Side-chain changes in a minibinder against a response regulator

The target is a response regulator transcription factor from Pseudomonadota, possibly just one domain of it.

Target sequence: MTCLICVVDDDASFRSAITSLLHSIGYTVAAFGSAEEFLDSGRVADTACLISDVQMSGMNGFELQTRLRENGQQLPIIFVAASPGEKAREQAVRSGALAFLGKPFSEDKLMSLLDQVDRDLRSG

Starting binder, 86 residues: SDAEDLAAVEEVEAEIERGEDYTKVLKAAYKLLDKLRRKAKAGSPVADRLYIRLNAEVATLKSAVRAKLANGEVEDDGDLVYLLNQ

Predicted structure:
């Protein structure tokens, strides 16, 4: 089993398309419709990188990151946002997220980030 | 040819990035996705990979456009909501 990438986004078609993409290049993927589902999944400790929407009902992506930190989980997070603003981007930078991607984003940008995560795991 | 298909995908990707006319981009994207899907079913591994790539990027676009419609940043032109549901 290779790197597990977890996807948290309340858009079912986004989850399906991103899962298909990541599978096609060799990642293991688990996708969740909410932050709460991810936290309750039993997959947090196995997650090599989290791709999380920022703007979700219930627990949003930044709150999810805070909850993970409070539980001692420091995993790389790529935030995605459909209507990115300067404040959300600044918050992602301050939070230490791996990246902040505005939707729509290119496959190339996502692949570059995940390649770096994968290389870091293999070297370390 | 595979090169023509790659160039077509890159052209749609550039239109997605420009973000100027979502209805036009979605129509072009769906036409190209349909072509790529048929070639993939016929056994083209290049078309299959291009389909997966473009489909993922279109899903990110549709998510963004849905958010913009909900926020009032974009208005339905009579076609846009229909295209988002494809």
């Amino acid at each position: 089993m290779t790197c597990l990438i977890c996807v948290v986004d309340d858009d079912a078609s986004f989850r399906s398309a991103i899962t298909s993409l990541l599978h096609s290049i060799g990642y293991t993927v688990a996708a969740f419709g909410s932050a709460e589902e991810f936290l309750d999944s039993g997959r947090v400790a196995d997650t090599a990188c989290l791709i999380s929407d920022v703007q979700m009902s219930g627990m949003n992506g930044f709150e999810l990151q805070t909850r993970l930190r409070e539980n001692g989980q420091q995993l790389p997070i790529i935030f995605v946002a459909a209507s990115p603003g300067e404040k959300a981007r600044e918050q992602a930078v301050r939070s230490g997220a791996l990246a902040f991607l505005g939707k729509p984003f290119s496959e190339d940008k996502l692949m570059s980030l995940l390649d770096q995560v994968d290389r870091d795991l293999r070297s370390g | 040819s595979d090169a023509e298909d790659l160039a077509a995908v890159e052209e749609v990707e550039a239109e997605i990035e420009r973000g100027e006319d979502y209805t036009k981009v979605l129509k072009a994207a769906y036409k190209l996705l349909d072509k790529l899907r048929r070639k993939a079913k016929a056994g083209s591994p290049v078309a299959d990979r291009l389909y997966i790539r473009l489909n993922a990027e279109v899903a990110t676009l549709k998510s963004a456009v849905r958010a913009k419609l909900a926020n009032g940043e974009v208005e339905d032109d009579g076609d846009l909501v229909y295209l988002l549901n494809q």

The target site combines helical residues (Ser13, Phe14, Ala17, Ile18, Ser20, Leu21, Ser24, Glu107) with loop residues (Asp11, Ala82, Ser83, and Lys103 through Ser106). The binder faces it mainly with helix 3. All structures and binding outcomes here are computer predictions, not measurements. Each mutant alters the binder and is compared with the baseline, the best design so far.

Problem: How does R53K/S63E, in helix 3, affect the starting design?

Solution: Predicted affinity falls sharply. In the baseline, Arg53 forms a salt bridge with target Glu107, and Ser63 hydrogen-bonds to target Lys103. The mutant cannot be placed reliably, so its contacts are unknown. Glutamate may crowd the serine's space, but either substitution could be responsible.

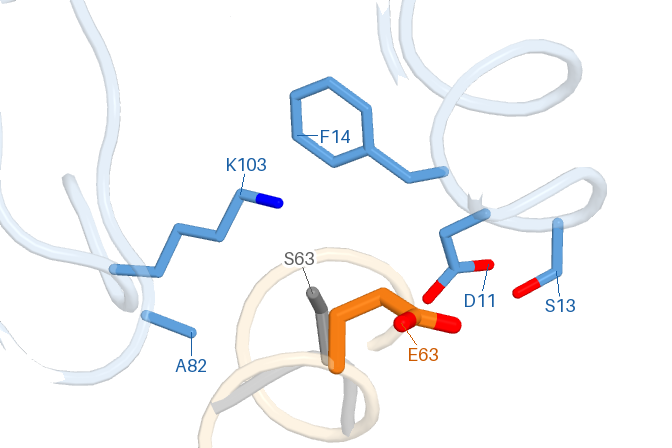
S63E overlaid on the baseline pose near target Asp11, Phe14 and Lys103, with the old side chain gray, the new one orange and target residues blue. Here and below, any dashes link polar atoms that lie close in one sampled model; the description keeps to bonds found in a majority of the models.

Problem: What follows from I16E/N55V?

Solution: The mutant is expected to be a much weaker binder, and no dependable pose emerges. Ile16 in helix 1 had rested on target Pro104, while Asn55 in helix 3 only grazed target Ala17. A charge beside the nonpolar proline ring may be costly, as may valine's poor fit to helices.

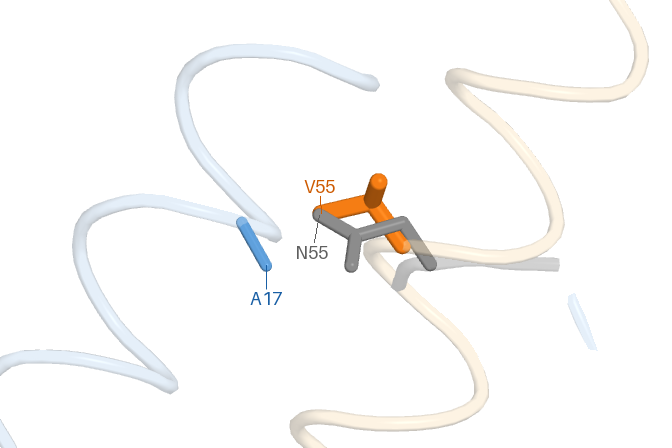
N55V overlaid on the baseline pose beside target Ala17.

Problem: What does I16L/E57Q do?

Solution: Predicted affinity rises, and this becomes the baseline. Leu16 only brushes target Pro104. In helix 3, Glu57 had touched target Ser106 and hydrogen-bonded to the backbone of Glu107; Gln57 lies against Glu107 instead. Removing a negative charge near that glutamate may outweigh losing the binder's Arg49 salt bridge and Thr60 hydrogen bond, though neither substitution is tested alone.

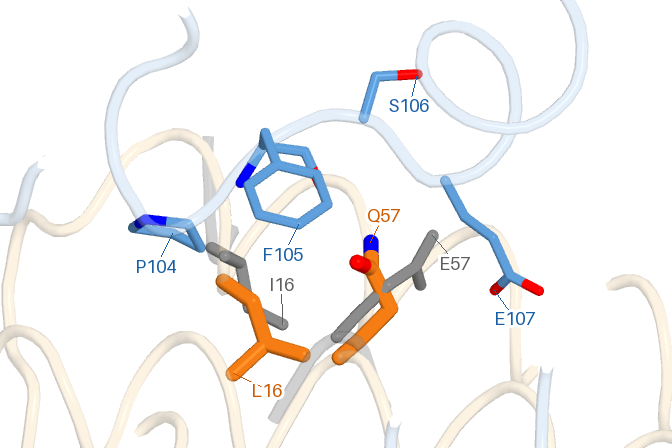
E57Q and I16L with target Pro104, Phe105, Ser106 and Glu107.

Problem: How does L16M/R53K/L83I fare?

Solution: It is predicted to destabilize the complex greatly. Met16 loses the faint contact with target Pro104, and binder position 83, in helix 4, has no lasting target contact either way. Lys53 still touches target Glu107 but lacks arginine's salt bridge, a plausible source of the loss.

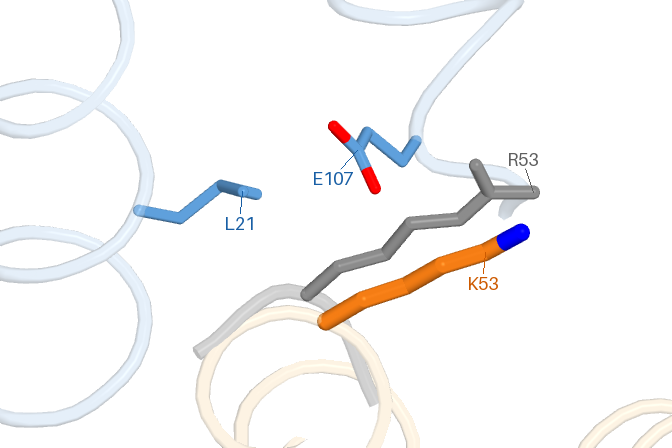
R53K with target Leu21 and Glu107.

Problem: And E17D/R53K/R66M?

Solution: This is predicted to be very harmful, leaving no trustworthy pose. Glu17 in helix 1 had skimmed target residues 104 to 106, while Arg53 and Arg66 formed salt bridges with target Glu107 and Asp11. Methionine cannot form such a bridge, and lysine may replace arginine poorly.

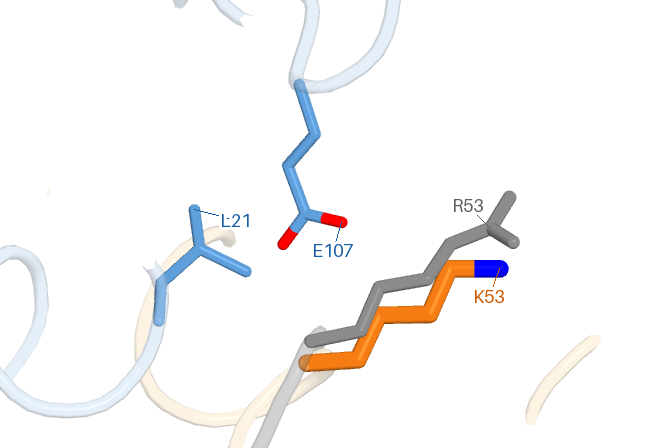
R53K with target Leu21 and Glu107.

Problem: What happens with A56L, in helix 3?

Solution: The mutant is expected to be a stronger binder and becomes the baseline. Ala56 touched target Ala17 and Leu21; Leu56 reaches Phe14, Ala17, Ile18 and Glu107. The larger side chain probably fills a mostly hydrophobic hollow that alanine left open. Binder Thr60 also regains its hydrogen bond to the backbone of target Phe105.

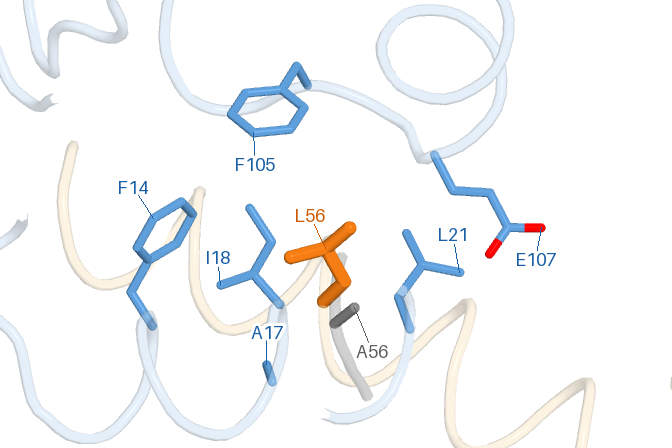
A56L among target Phe14, Ala17, Ile18, Leu21 and Glu107.

Problem: What is the effect of L56I?

Solution: Predicted affinity drops steeply. Ile56 keeps target Ala17, Ile18 and Glu107 but misses Phe14. Isoleucine is as large as leucine but branches nearer the backbone, so shape appears to matter along with hydrophobicity.

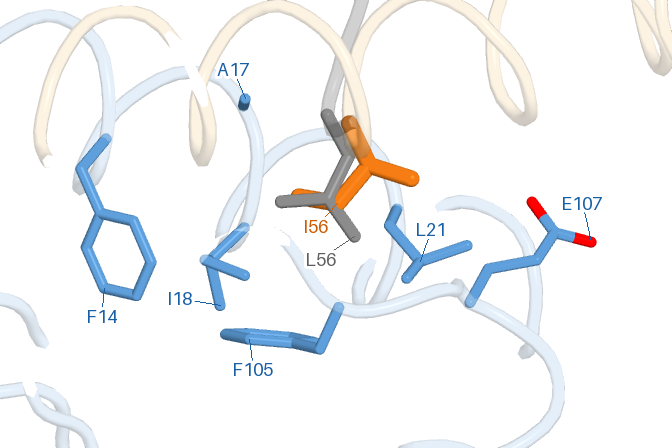
L56I among target Phe14, Ala17, Ile18 and Glu107.

Problem: What does E73Q, in a binder loop, change?

Solution: It is predicted to be harmless but no help, so the baseline stands. Neither side chain holds a lasting target contact here, which may explain why the charge matters little.

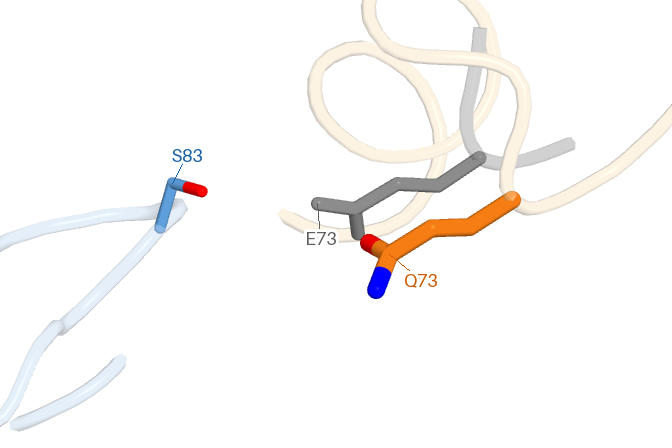
E73Q with target Ser83.

Problem: How does E17F/R53L/L56E compare?

Solution: A far weaker binder is expected, with no reliable pose. Binder Glu17 had no stable target contact, but Arg53 lay against target Glu107 and Leu56 filled the hollow. Glutamate at 56 would bring a charge among nonpolar residues and close to Glu107, a likely contributor.

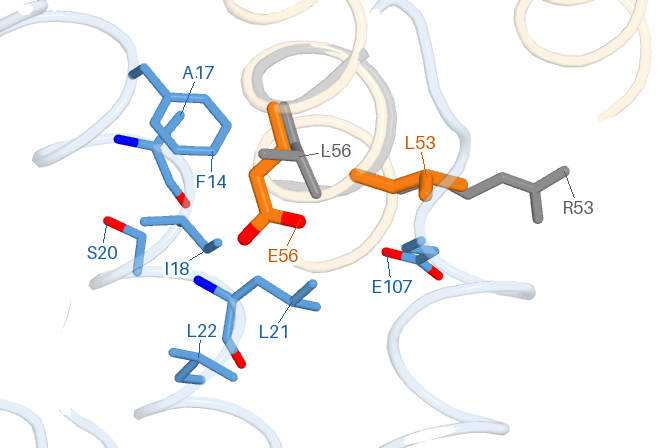
L56E and R53L overlaid on the baseline pose near target Phe14, Ile18 and Glu107.

Problem: What comes of L16I/R37K/R66K?

Solution: The combination is predicted to stabilize the complex and becomes the baseline. Ile16 restores packing on target Pro104, and binder Gln57 gains contact with target Phe105. Position 37, in helix 2, stays out of contact, while Lys66 gives up the salt bridge to target Asp11. Better packing along the target loop may explain the gain, but no substitution is isolated.

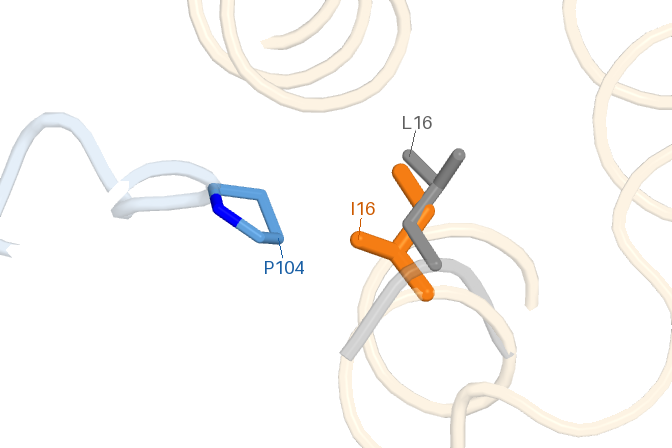
L16I beside target Pro104.

Problem: What is the result of L61N, in helix 3?

Solution: Predicted affinity is about unchanged, and Leu61 stays. Leucine packed on target Pro104, which asparagine scarcely reaches, while binder Ser63 gains a hydrogen bond to target Asp11. Either the leucine contact is minor or the new bond offsets its loss.

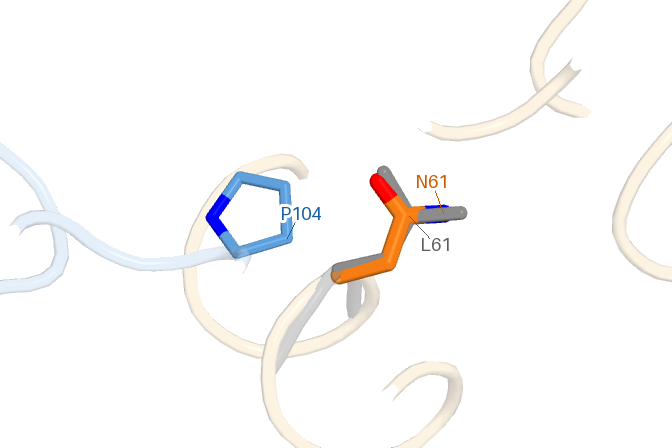
L61N beside target Pro104.

Problem: How does Q57T fare?

Solution: It is predicted to be neutral, and Gln57 stays. Glutamine lay on target Phe105 and Ser106, whereas the shorter threonine only skims residues 104 to 107. Both are uncharged, consistent with charge mattering more than close packing here.

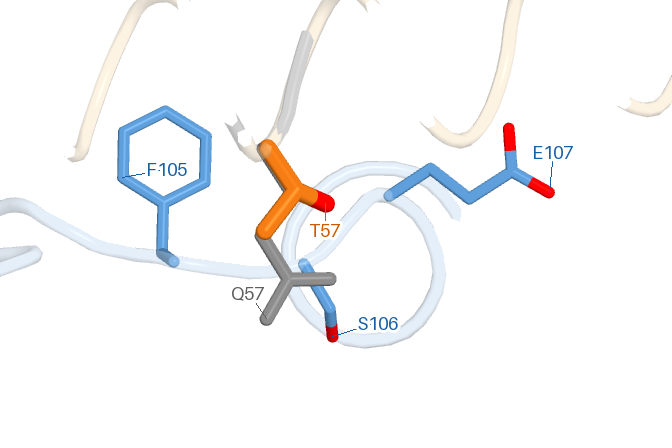
Q57T with target Phe105, Ser106 and Glu107.

Problem: What does I52M/A67H, in helix 3, do?

Solution: Predicted affinity falls. Met52 keeps isoleucine's contact with target Leu21 and adds Ser24, while His67 touches target Ala82 as alanine did. Binder Lys66 also gains a salt bridge to target Asp11. These contacts do not explain the decline.

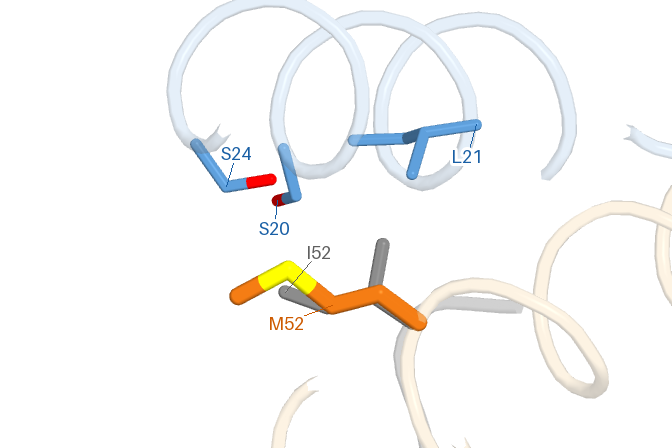
I52M with target Ser20, Leu21 and Ser24.

Problem: What follows from I16L/I52V/L56Y?

Solution: The complex is predicted to be strongly destabilized. Leu16 and Val52 make only glancing contact where the isoleucines packed on target Pro104 and Leu21. Tyr56 gains target Leu21 and a hydrogen bond to the Phe105 backbone but loses Phe14 and Ala17. Binder Arg53 and Gln57 lose their packing too, so the ring may be too bulky, though the other substitutions could contribute.

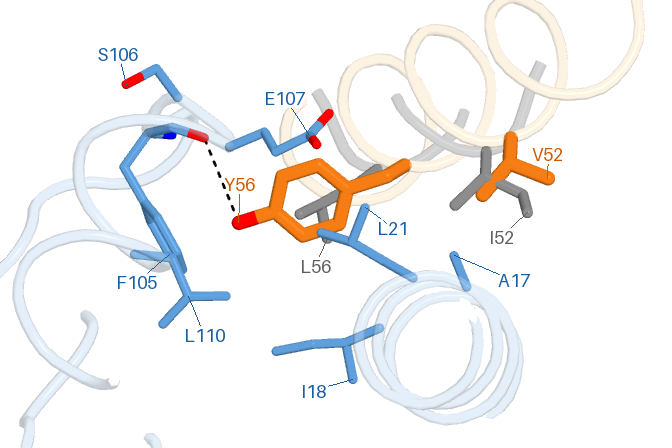
L56Y and I52V with target Ala17, Ile18, Leu21, Phe105 and Glu107.

Problem: And L56E/Q57E/L61E?

Solution: The mutant is expected to be a much weaker binder and cannot be positioned with confidence. Negative charges replace side chains that occupied the hollow and lined target residues 104 to 106. The cost of burying them, and repulsion from target Glu107, are likely causes.

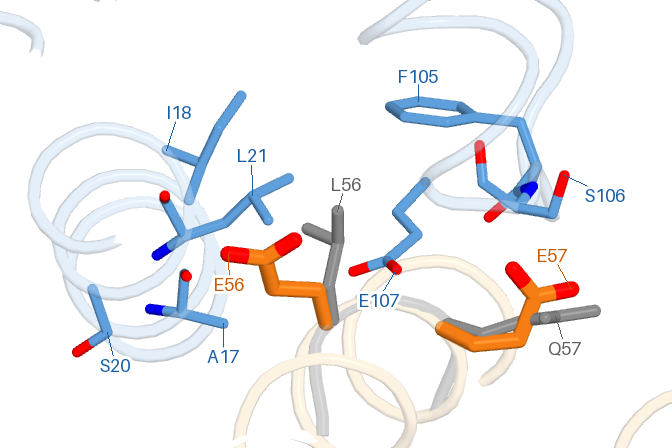
L56E and Q57E overlaid on the baseline pose near target Ile18, Phe105 and Glu107.

Problem: What is the effect of R53P/N55L/L61F?

Solution: It is predicted to be severely harmful, with no credible pose. The original side chains touched target Glu107, Ala17 (lightly) and Pro104, respectively. Proline removes a positive charge and may also kink helix 3, though its share of the loss is unknown.

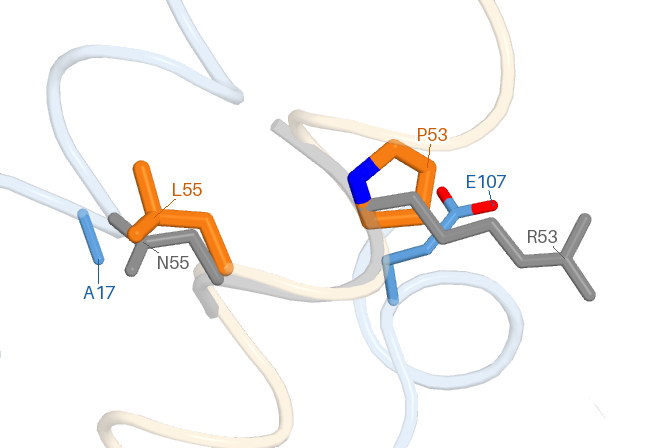
R53P and N55L with target Ala17 and Glu107.

Problem: How does R53M/L56N compare?

Solution: Predicted affinity plunges, and the pose is again uncertain. Methionine removes the positive charge beside target Glu107, and asparagine offers a polar amide where leucine met target Phe14, Ala17 and Ile18. Either could account for the result.

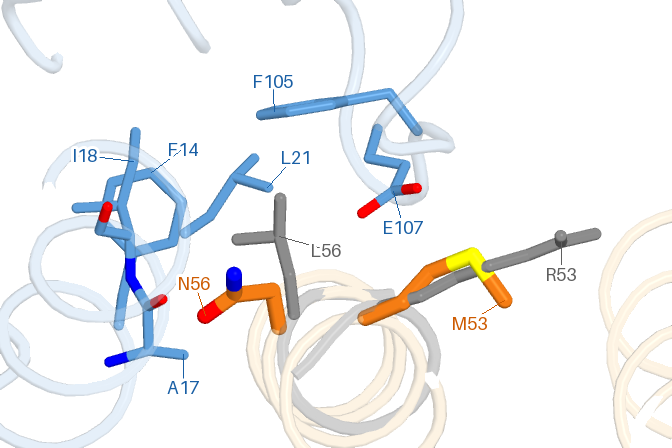
L56N and R53M overlaid on the baseline pose near target Phe14, Ile18 and Glu107.

The best design carries R37K/A56L/E57Q/R66K, with Ile16 back as it began. It has a confidently modelled interface and is expected to be a far stronger binder than the starting design.

Final sequence: SDAEDLAAVEEVEAEIERGEDYTKVLKAAYKLLDKLKRKAKAGSPVADRLYIRLNLQVATLKSAVKAKLANGEVEDDGDLVYLLNQ

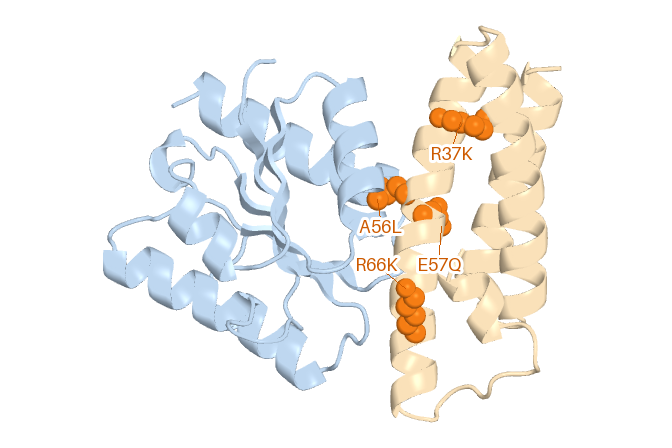
The final complex, with the target pale blue, the binder pale orange and side chains that differ from the start as orange spheres.

The predictions favor a binder whose helix 3 places leucine at 56 against target Phe14, Ala17 and Ile18. Alanine and isoleucine do less well there, and mutants carrying tyrosine, asparagine or glutamate fare poorly. They also favor Arg53 beside target Glu107, although its replacements always come with other substitutions, and an uncharged polar residue at 57. Binder Ile16 and Ile52 supply nonpolar packing on target Pro104 and Leu21, while Thr60 and Ser63 hydrogen-bond to the target's Phe105 backbone and Lys103. Binder positions 61 and 73 tolerate asparagine and glutamine, and the salt bridge from 66 to target Asp11 appears dispensable. The predictions argue against negative charge near the hollow or Glu107, proline within helix 3, and assuming that extra contacts mean tighter binding.